# Nanobody design against bacterial S-adenosylmethionine decarboxylase proenzyme

Target sequence: MEHLGRHLILEYWEATNLDNPELTERALTEAALAGGATLLSVRTHQFAPQGVSGVAIIAESHISIHTWPEYNYAAVDIFTCGDRVDPHKMDEVLSRYFRPKRKNITEMLRGLRMEDEVGEDVTADLPEIAAVEAGQL

Starting nanobody, numbered sequentially along the chain: QVQLQESGGGLVQPGGSLRLSCAASGSLSDNYYVGWYRQVPGKERELVATILSEDHKTFADSARGRFTISRGNAKNTVYLQMNNLKPEDTAVYYCWSFKLGSSTLSTWGQGTQVTVSS

Backbone model:
């Protein structure tokens, strides 16, 4: 069974430093480097009245964060392909910047190739056309 | 915007040393990460080392203990000192930089070949 990527979904609760786009940029940069990723770009956006979204684009995919300072919460995802990078080192760095007192981590394998297409999908309650993605590439 | 130019590559025997230099077209102030990646043909670039300041450096596991990274006096040059070189260190070495606070793209040099062979 092969997978194309690993996706860490992280919940940072009781976190701090959640309304600072410059710090968020630094945190994303440091996380990418600590994980051994090839950093391509970083972008952050600060929302009114508060909160930051940030993304680091890495050759191995991405690291992203969205913060809710009013709930002391950040949603973090780390998506990597290959085995060269270490997404747990990336989480360690982000945790030093945002200092969550409570975390949840879910790892999802993405792009799983099912052996022999095991089982048919549930009978389509989707229209044939709607079975394709809604967006276009 | 900053342009990067590597030098110092070459052929060296196993166990030898090389010093790579990266010269920038402008000042690499304290908001710039600077560093080195390397690439073997047919493979992805991989991190070797980065520096933000003398007290803030990152090394890949393969480089730790053998390589050092430093800034030059003029703040427009970064050096990678590579000691105890091994055949697996053979690669094209790229200087890399990233400016904090601008939401910009990484900047790459043209690369310099390092070959470790008997």
């Amino acid at each position: 069974m092969e997978h194309l990527g690993r996706h860490l979904i992280l919940e940072y609760w009781e976190a701090t430093n959640l309304d600072n786009p410059e710090l968020t940029e630094r945190a994303l940069t440091e996380a990418a480097l600590a994980g051994g990723a090839t950093l391509l770009s970083v972008r952050t956006h600060q929302f009114a009245p508060q909160g930051v979204s940030g993304v680091a684009i890495i050759a191995e995919s991405h690291i992203s964060i969205h913060t809710w300072p009013e709930y002391n919460y950040a949603a973090v995802d780390i998506f990597t392909c290959g085995d060269r990078v270490d997404p747990h080192k990336m989480d360690e760095v982000l945790s030093r910047y945002f200092r969550p007192k409570r975390k949840n981590i879910t790892e999802m394998l993405r792009g799983l190739r099912m052996e022999d297409e095991v089982g048919e999908d549930v009978t389509a309650d989707l229209p044939e056309i709607a079975a394709v993605e809604a967006g276009q590439l | 915007q900053v342009q990067l130019q590597e030098s110092g590559g070459g052929l060296v025997q196993p166990g030898g040393s090389l010093r790579l230099s990266c010269a920038a077209s402008g000042s690499l102030s304290d908001n710039y990460y600077v560093g080195w990646y390397r690439q073997v043909p047919g493979k992805e670039r991989e991190l070797v080392a980065t520096i933000l300041s003398e007290d803030h450096k990152t090394f890949a596991d393969s480089a730790r203990g053998r390589f050092t990274i430093s800034r030059g006096n003029a703040k427009n040059t970064v050096y990678l000192q590579m000691n105890n070189l091994k055949p697996e260190d053979t690669a094209v070495y790229y200087c890399w930089s990233f400016k904090l606070g601008s939401s910009t793209l990484s900047t790459w040099g043209q690369g310099t070949q390092v070959t470790v062979s008997s």

All structures and binding outcomes here are computed predictions, not measurements.

## Round 1: F98I, S103N, T104S

All three changes fall in the binder's CDR3. Phe98 packs against target Thr29, Leu39, Ser41 and Val42. Ser103 rests on target Arg43 and hydrogen-bonds through its backbone to target Glu25, while Thr104 grazes the target's Leu40–Val42 strand.

The changes render the binder more potent in the prediction, and this design becomes the parent. Ile98 keeps only the Leu39 contact, but Asn103 hydrogen-bonds to Arg43, and Ser104 bonds to Glu25 and pairs backbones with Val42. Binder Trp96 also gains a bond to the Leu39 backbone. The added hydrogen bonds probably outweigh the lost packing.

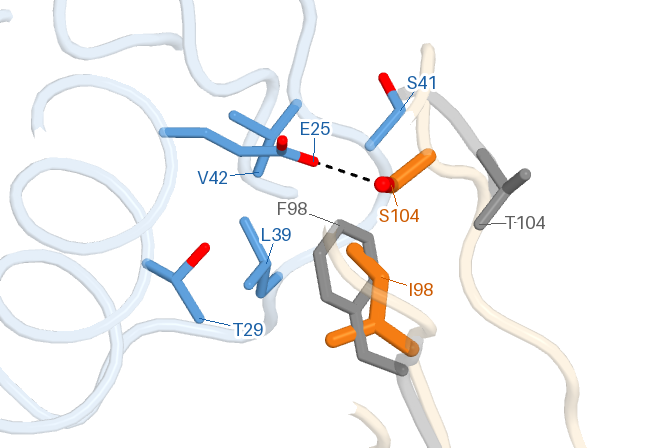
F98I and T104S near target Glu25, Thr29, Leu39, Ser41 and Val42, with old side chains gray, new ones orange and target residues blue. These views use one predicted model apiece and draw its polar contacts as dashes; a bond that most other predictions lack is treated as absent in the text.

## Round 2: L52I, H56S, L105E, S106A

In CDR2, Leu52 brushes target Arg26 and His56 hydrogen-bonds to target Glu30. In CDR3, Leu105 skims target Leu40 and Ser41, and Ser106 bonds to the target backbone at Leu39 and Leu40.

With these changes, predicted binding comes out stronger than for the parent, and all four carry forward. Ile52 and Ser56 make no lasting contact, Glu105 stays peripheral, and Ala106 retains its packing and backbone pairing with Leu40. The contacts do not explain the gain.

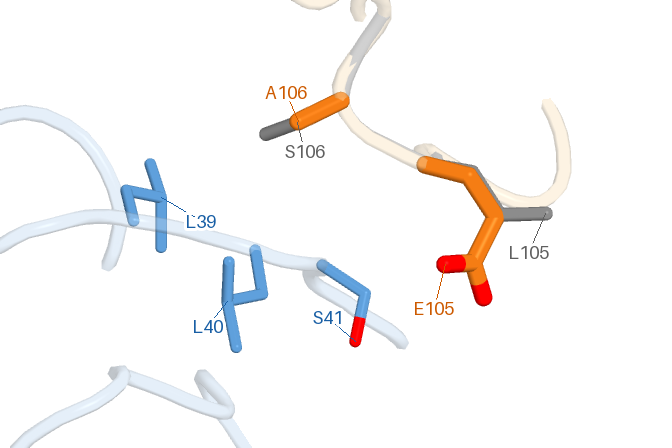
S106A and L105E beside target Leu39, Leu40 and Ser41.

## Round 3: D55G, S56T, K99R, E105R

Asp55 and Ser56 in CDR2 have no steady partner. In CDR3, Lys99 just reaches target Glu25, and Glu105 lies lightly against target Leu40 and Ser41.

The set is predicted to be unfavorable for binding, so the parent stays. Only Arg105 reaches the target, again faintly, and binder Leu47 loses its packing on target Leu33. That loss may reflect a shift in seating, but no single change can be blamed.

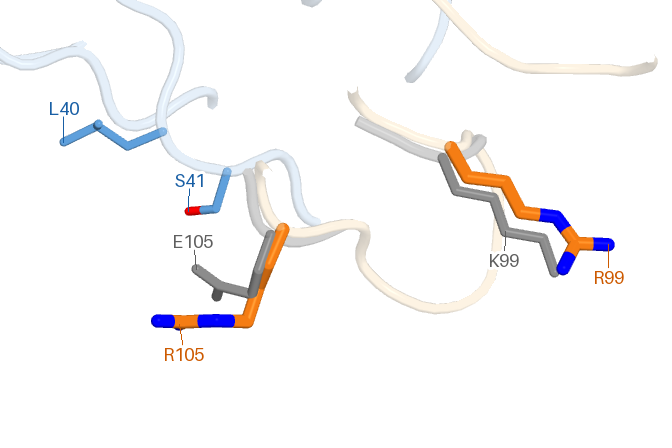
E105R and K99R, shown with target Leu40 and Ser41.

## Round 4: Y33R, T50P, W96G, E105G

Tyr33 in CDR1 lies on target helix residues Thr29, Glu30 and Leu33, hydrogen-bonding to Glu30. Thr50 in CDR2 also meets Leu33, and Trp96 spans it and target Leu39. Glu105 is marginal.

In the model, the variant underperforms the parent by a wide margin and is dropped. No reliable pose emerges. Replacing two aromatic rings likely uncovers the target's leucines, and proline may distort the binder strand at position 50.

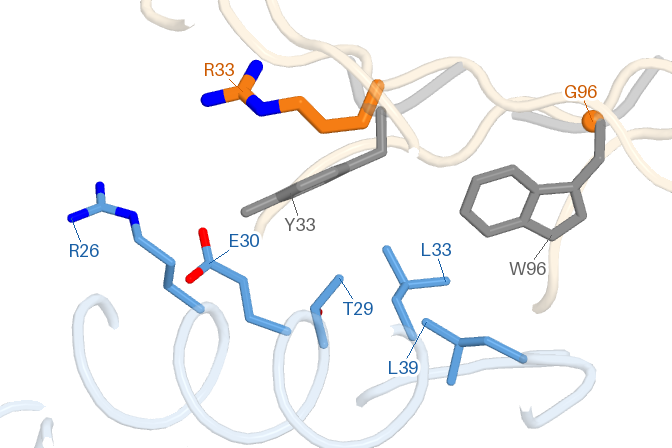
Y33R and W96G laid onto the parent's pose, near target Thr29, Glu30, Leu33 and Leu39.

## Round 5: L100P, S102E, E105L

In CDR3, Leu100 packs on target Glu25 and Arg26, Ser102 grazes Glu25, and Glu105 skims the target strand.

If we introduce these changes, the prediction is much looser binding, and the parent is kept. Pro100 touches only Glu25, Glu102 makes no steady contact, and Leu105 remains peripheral. Proline may constrain the loop, and Glu102 brings a negative charge near an acidic target residue.

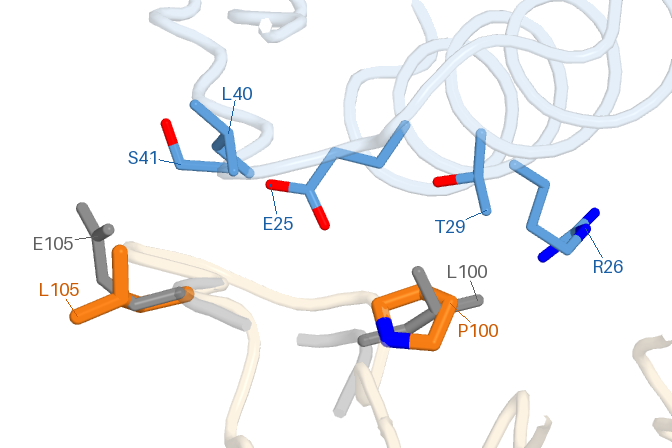
L100P and E105L with target Glu25, Arg26, Thr29, Leu40 and Ser41.

## Round 6: W96F, L100H, G101N, S104V

Trp96 covers target Leu33 and Leu39 and bonds to the Leu39 backbone. Leu100, the Gly101 backbone and Ser104 all meet target Glu25, with Ser104 also paired to target Val42.

Under these changes, predicted binding is far worse, and none is retained. The model finds no dependable pose. Phenylalanine lacks tryptophan's ring NH and valine lacks serine's hydroxyl, so lost hydrogen bonds are a plausible cause.

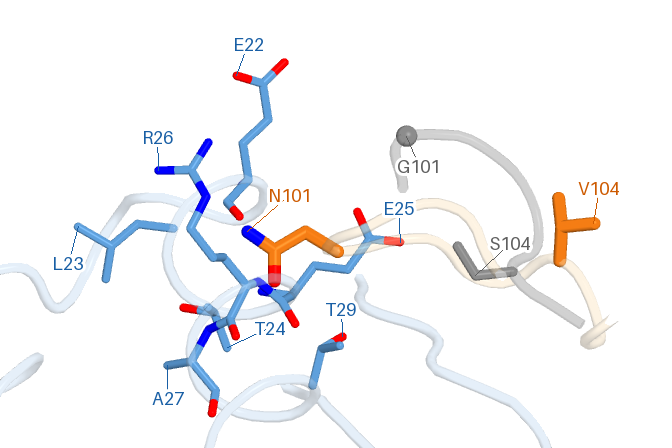
S104V and G101N laid onto the parent's pose, beside target Glu22 to Ala27 and Thr29.

## Round 7: S102G, N103S, E105L

Ser102 and Glu105 barely reach the target, whereas Asn103 packs on and hydrogen-bonds to target Arg43.

The changes leave the binder neither more nor less potent in the model, and the parent stays. Gly102 and Ser103 have no stable contacts, and Leu105 grazes the strand. The Arg43 bond thus looks dispensable. E105L appears tolerated, which points to L100P or S102E as the trouble in round 5.

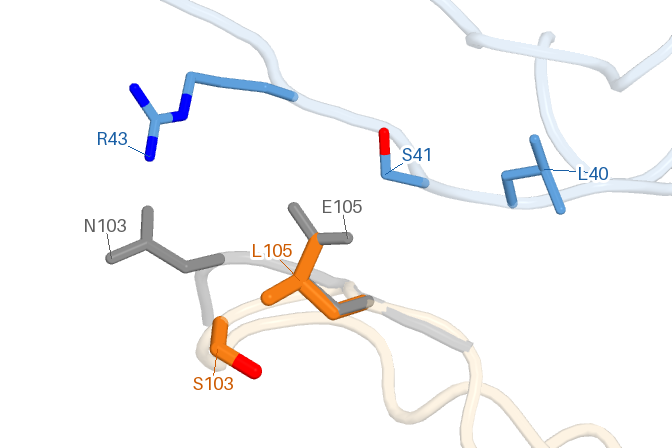
N103S and E105L near target Leu40, Ser41 and Arg43.

## Round 8: S29D, N31K, K99R

Ser29 and Asn31 in CDR1 make no steady target contact, and Lys99 in CDR3 only brushes target Glu25.

With these changes, computed binding comes out stronger, making this the new parent. None of the new residues holds a contact, and binder Arg45 loses a backbone bond to target Thr38, so the contacts leave the gain unexplained. K99R also featured in round 3, and its own effect remains unclear.

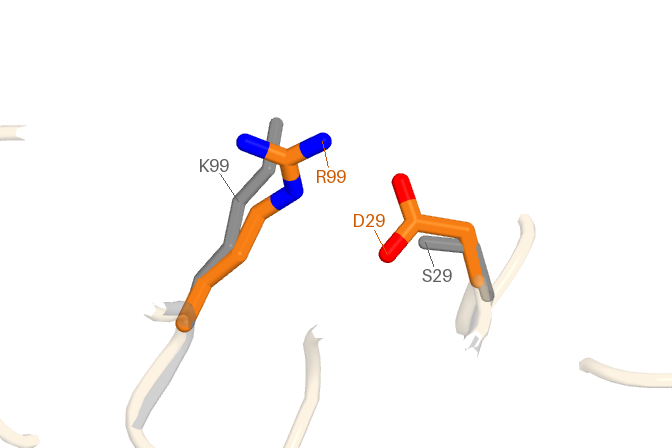
K99R and S29D, with no target residue close enough to draw.

## Round 9: T50S, W96G, I98Q

Thr50 packs on target Leu33, Trp96 on Leu33 and Leu39, and Ile98 on Leu39 and Ser41.

The combination is predicted to be highly unfavorable for binding and is discarded. It yields no credible pose. Each replacement is smaller or more polar, probably stripping the nonpolar cover from the two target leucines.

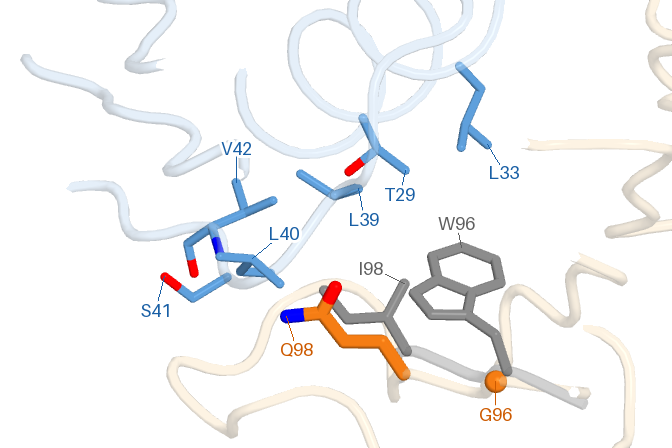
I98Q and W96G laid onto the parent's pose, near target Leu33, Leu39, Ser41 and Val42.

## Round 10: W96F, G101K, S104A

Trp96 sits on the target leucines, the Gly101 backbone bonds to target Glu25, and Ser104 links Glu25 with target Val42.

The variant is predicted to underperform the parent badly and is not kept. Its placement on the target is uncertain. As in round 6, the ring NH, the glycine and the hydroxyl disappear together, and any of them could matter.

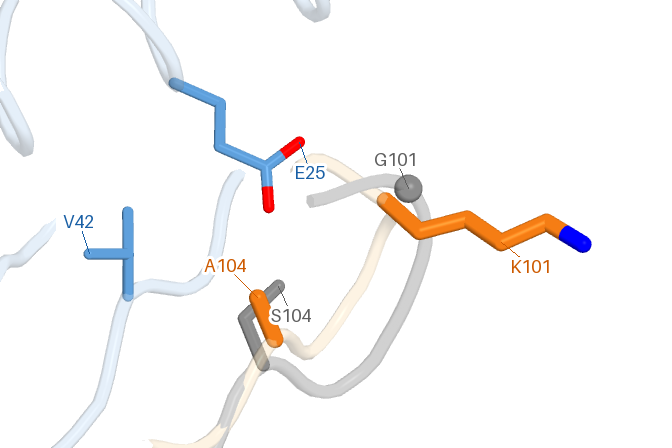
S104A and G101K with target Glu25 and Val42.

## Round 11: T50K, G101S, N103D

Thr50 contacts target Leu33, while Gly101 and Asn103 hydrogen-bond to target Glu25 and Arg43 respectively.

If we make these changes, the model gives looser binding, and the parent stands. The binder takes a different pose: Lys50 forms a salt bridge with Glu25, the Ser101 backbone bonds to target Arg26 and Tyr97, and Asp103 has no steady partner. A long, charged side chain may fit poorly against Leu33, encouraging the move.

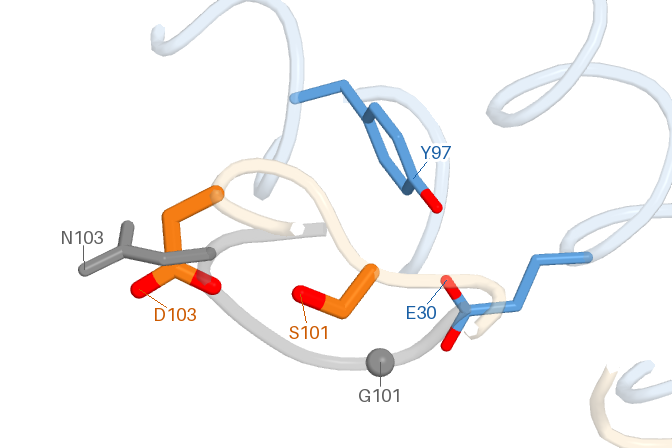
G101S and N103D with target Glu30 and Tyr97, the old binder laid onto the new pose.

## Round 12: I52Y, S56A, L100Y

Ile52 and Ser56 graze target Arg26 and Glu30 respectively. Leu100 packs along the target helix at Glu25, Arg26 and Thr29.

Under these changes, predicted binding is essentially unaffected, and the parent is unchanged. Tyr52 touches only lightly, Ala56 has no steady contact, and Tyr100 trades Thr29 for target Glu22. Binder Lys31 gains a salt bridge to Glu22, while binder Tyr33 loses target Leu33. The gains and losses may cancel.

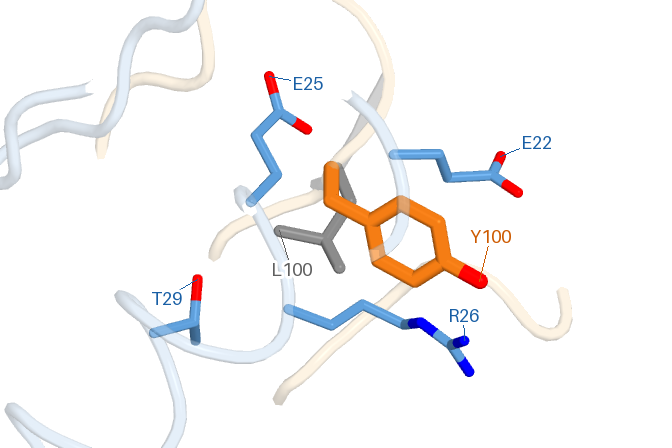
L100Y against target Glu22, Glu25, Arg26 and Thr29.

## Round 13: T50K, L100F, G101R

Thr50 rests on target Leu33, and Leu100 and Gly101 meet the same helix around target Glu25.

These changes render the binder far less potent in the prediction and are set aside. No trustworthy pose results. Since a ring at 100 was tolerated in round 12, the bulky, charged residues at 50 and 101 are likelier causes.

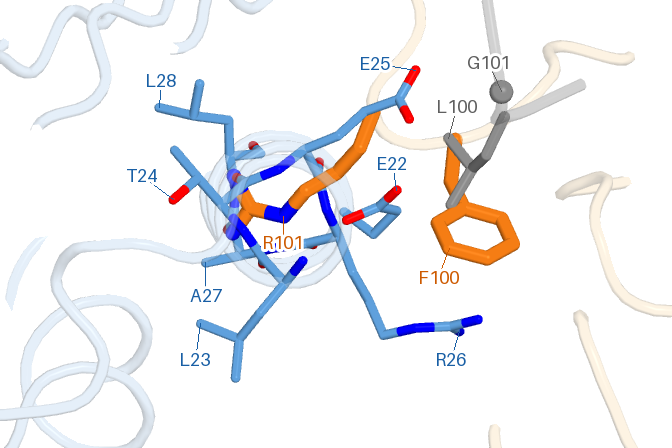
G101R and L100F laid onto the parent's pose, beside target Glu22 to Leu28.

## Round 14: T50N, L100Y, G101T

The same positions change: Thr50 on target Leu33, Leu100 along the helix, and Gly101 at target Glu25.

With this set, predicted binding comes out much weaker, so the parent remains. Asn50 bonds to the Leu33 backbone, Tyr100 packs as in round 12, and Thr101 keeps the backbone bond to Glu25. Binder Ile52 gains helix contacts, but framework Tyr37 loses its bond to target Leu39 and framework Leu47 leaves Leu33. T50N or G101T probably unsettles the fit.

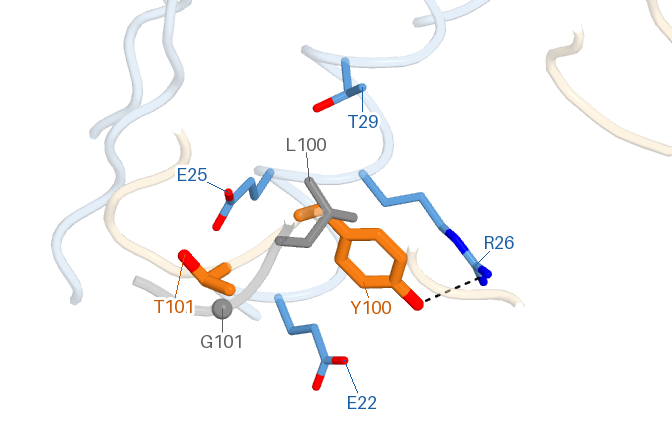
L100Y and G101T near target Glu22, Glu25, Arg26 and Thr29.

## Round 15: I52D, S104V, A106L

Ile52 brushes target Arg26. Ser104 bonds to target Glu25, and it and Ala106 pair backbones with target Val42 and Leu40 respectively.

The changes are strongly unfavorable for predicted binding and are not adopted. Both backbone pairings vanish, as do binder Trp96's bond to target Leu39 and binder Asn103's to target Arg43. Like charges meet, with Asp52 near target Glu30 and binder Arg64 near target Lys89. The larger side chains likely pry CDR3 from the strand, and repulsion may add to the cost.

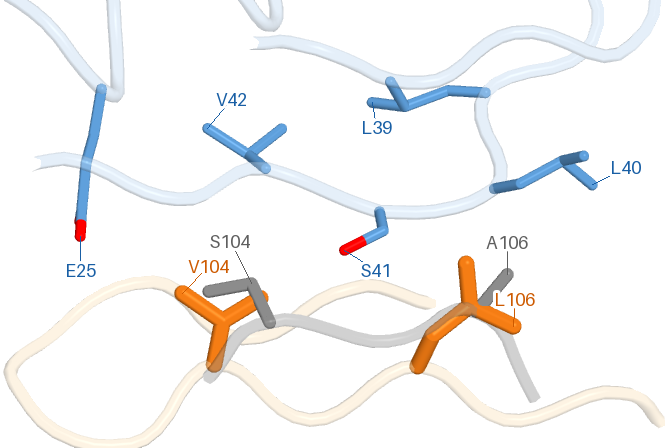
S104V and A106L with target Glu25 and Leu39 to Val42.

## Round 16: T58W, W96F, S104T, E105Y

Thr58 in CDR2 joins Trp96 on target Leu33. Ser104 bridges target Glu25 and Val42, and Glu105 skims the strand.

The variant underperforms the parent heavily in the model and is dropped. No convincing pose forms. Tryptophan at 58 may crowd Leu33, W96F removes a hydrogen-bond donor, and S104T restores a residue that barely engaged the target in the starting design.

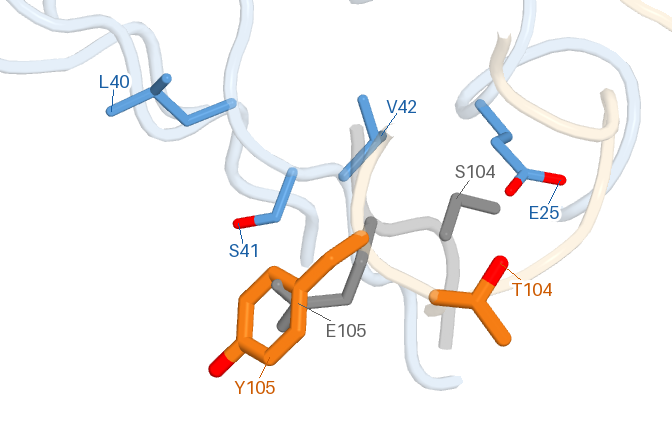
S104T and E105Y laid onto the parent's pose, near target Glu25 and Leu40 to Val42.

## The best design

The round 8 design is best overall, carrying the changes from rounds 1, 2 and 8. It has a confidently modelled interface and is predicted to bind far better than the start.

Final sequence: QVQLQESGGGLVQPGGSLRLSCAASGSLDDKYYVGWYRQVPGKERELVATIISEDSKTFADSARGRFTISRGNAKNTVYLQMNNLKPEDTAVYYCWSIRLGSNSEATWGQGTQVTVSS

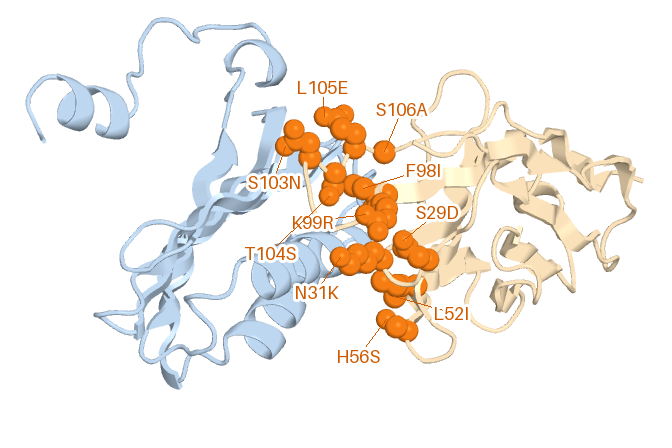
The final complex, target pale blue and binder pale orange, with side chains that differ from the start as orange spheres.

## What the target wants from a binder

The predictions favor a close, largely nonpolar cover over target Leu33 and Leu39, supplied by binder Tyr33, Leu47, Thr50, Thr58, Trp96 and Ile98. Tryptophan at 96 offers both a broad ring and a hydrogen bond. Framework Tyr37 and Trp108 support this patch at target Thr38.

They also favor small CDR3 residues: Ser104 and Ala106 pair with the target strand at Val42 and Leu40, while Gly101 and Ser104 hold target Glu25. Binder position 100 accepts leucine or tyrosine against the helix, and 103 and 105 appear to allow some variation.

Predicted binding falls in every variant that replaces binder Thr50, Trp96, Gly101 or Ser104, although none is changed alone. The predictions also argue against bulk at 106, proline at 100, and acidic residues facing target Glu25 or Glu30.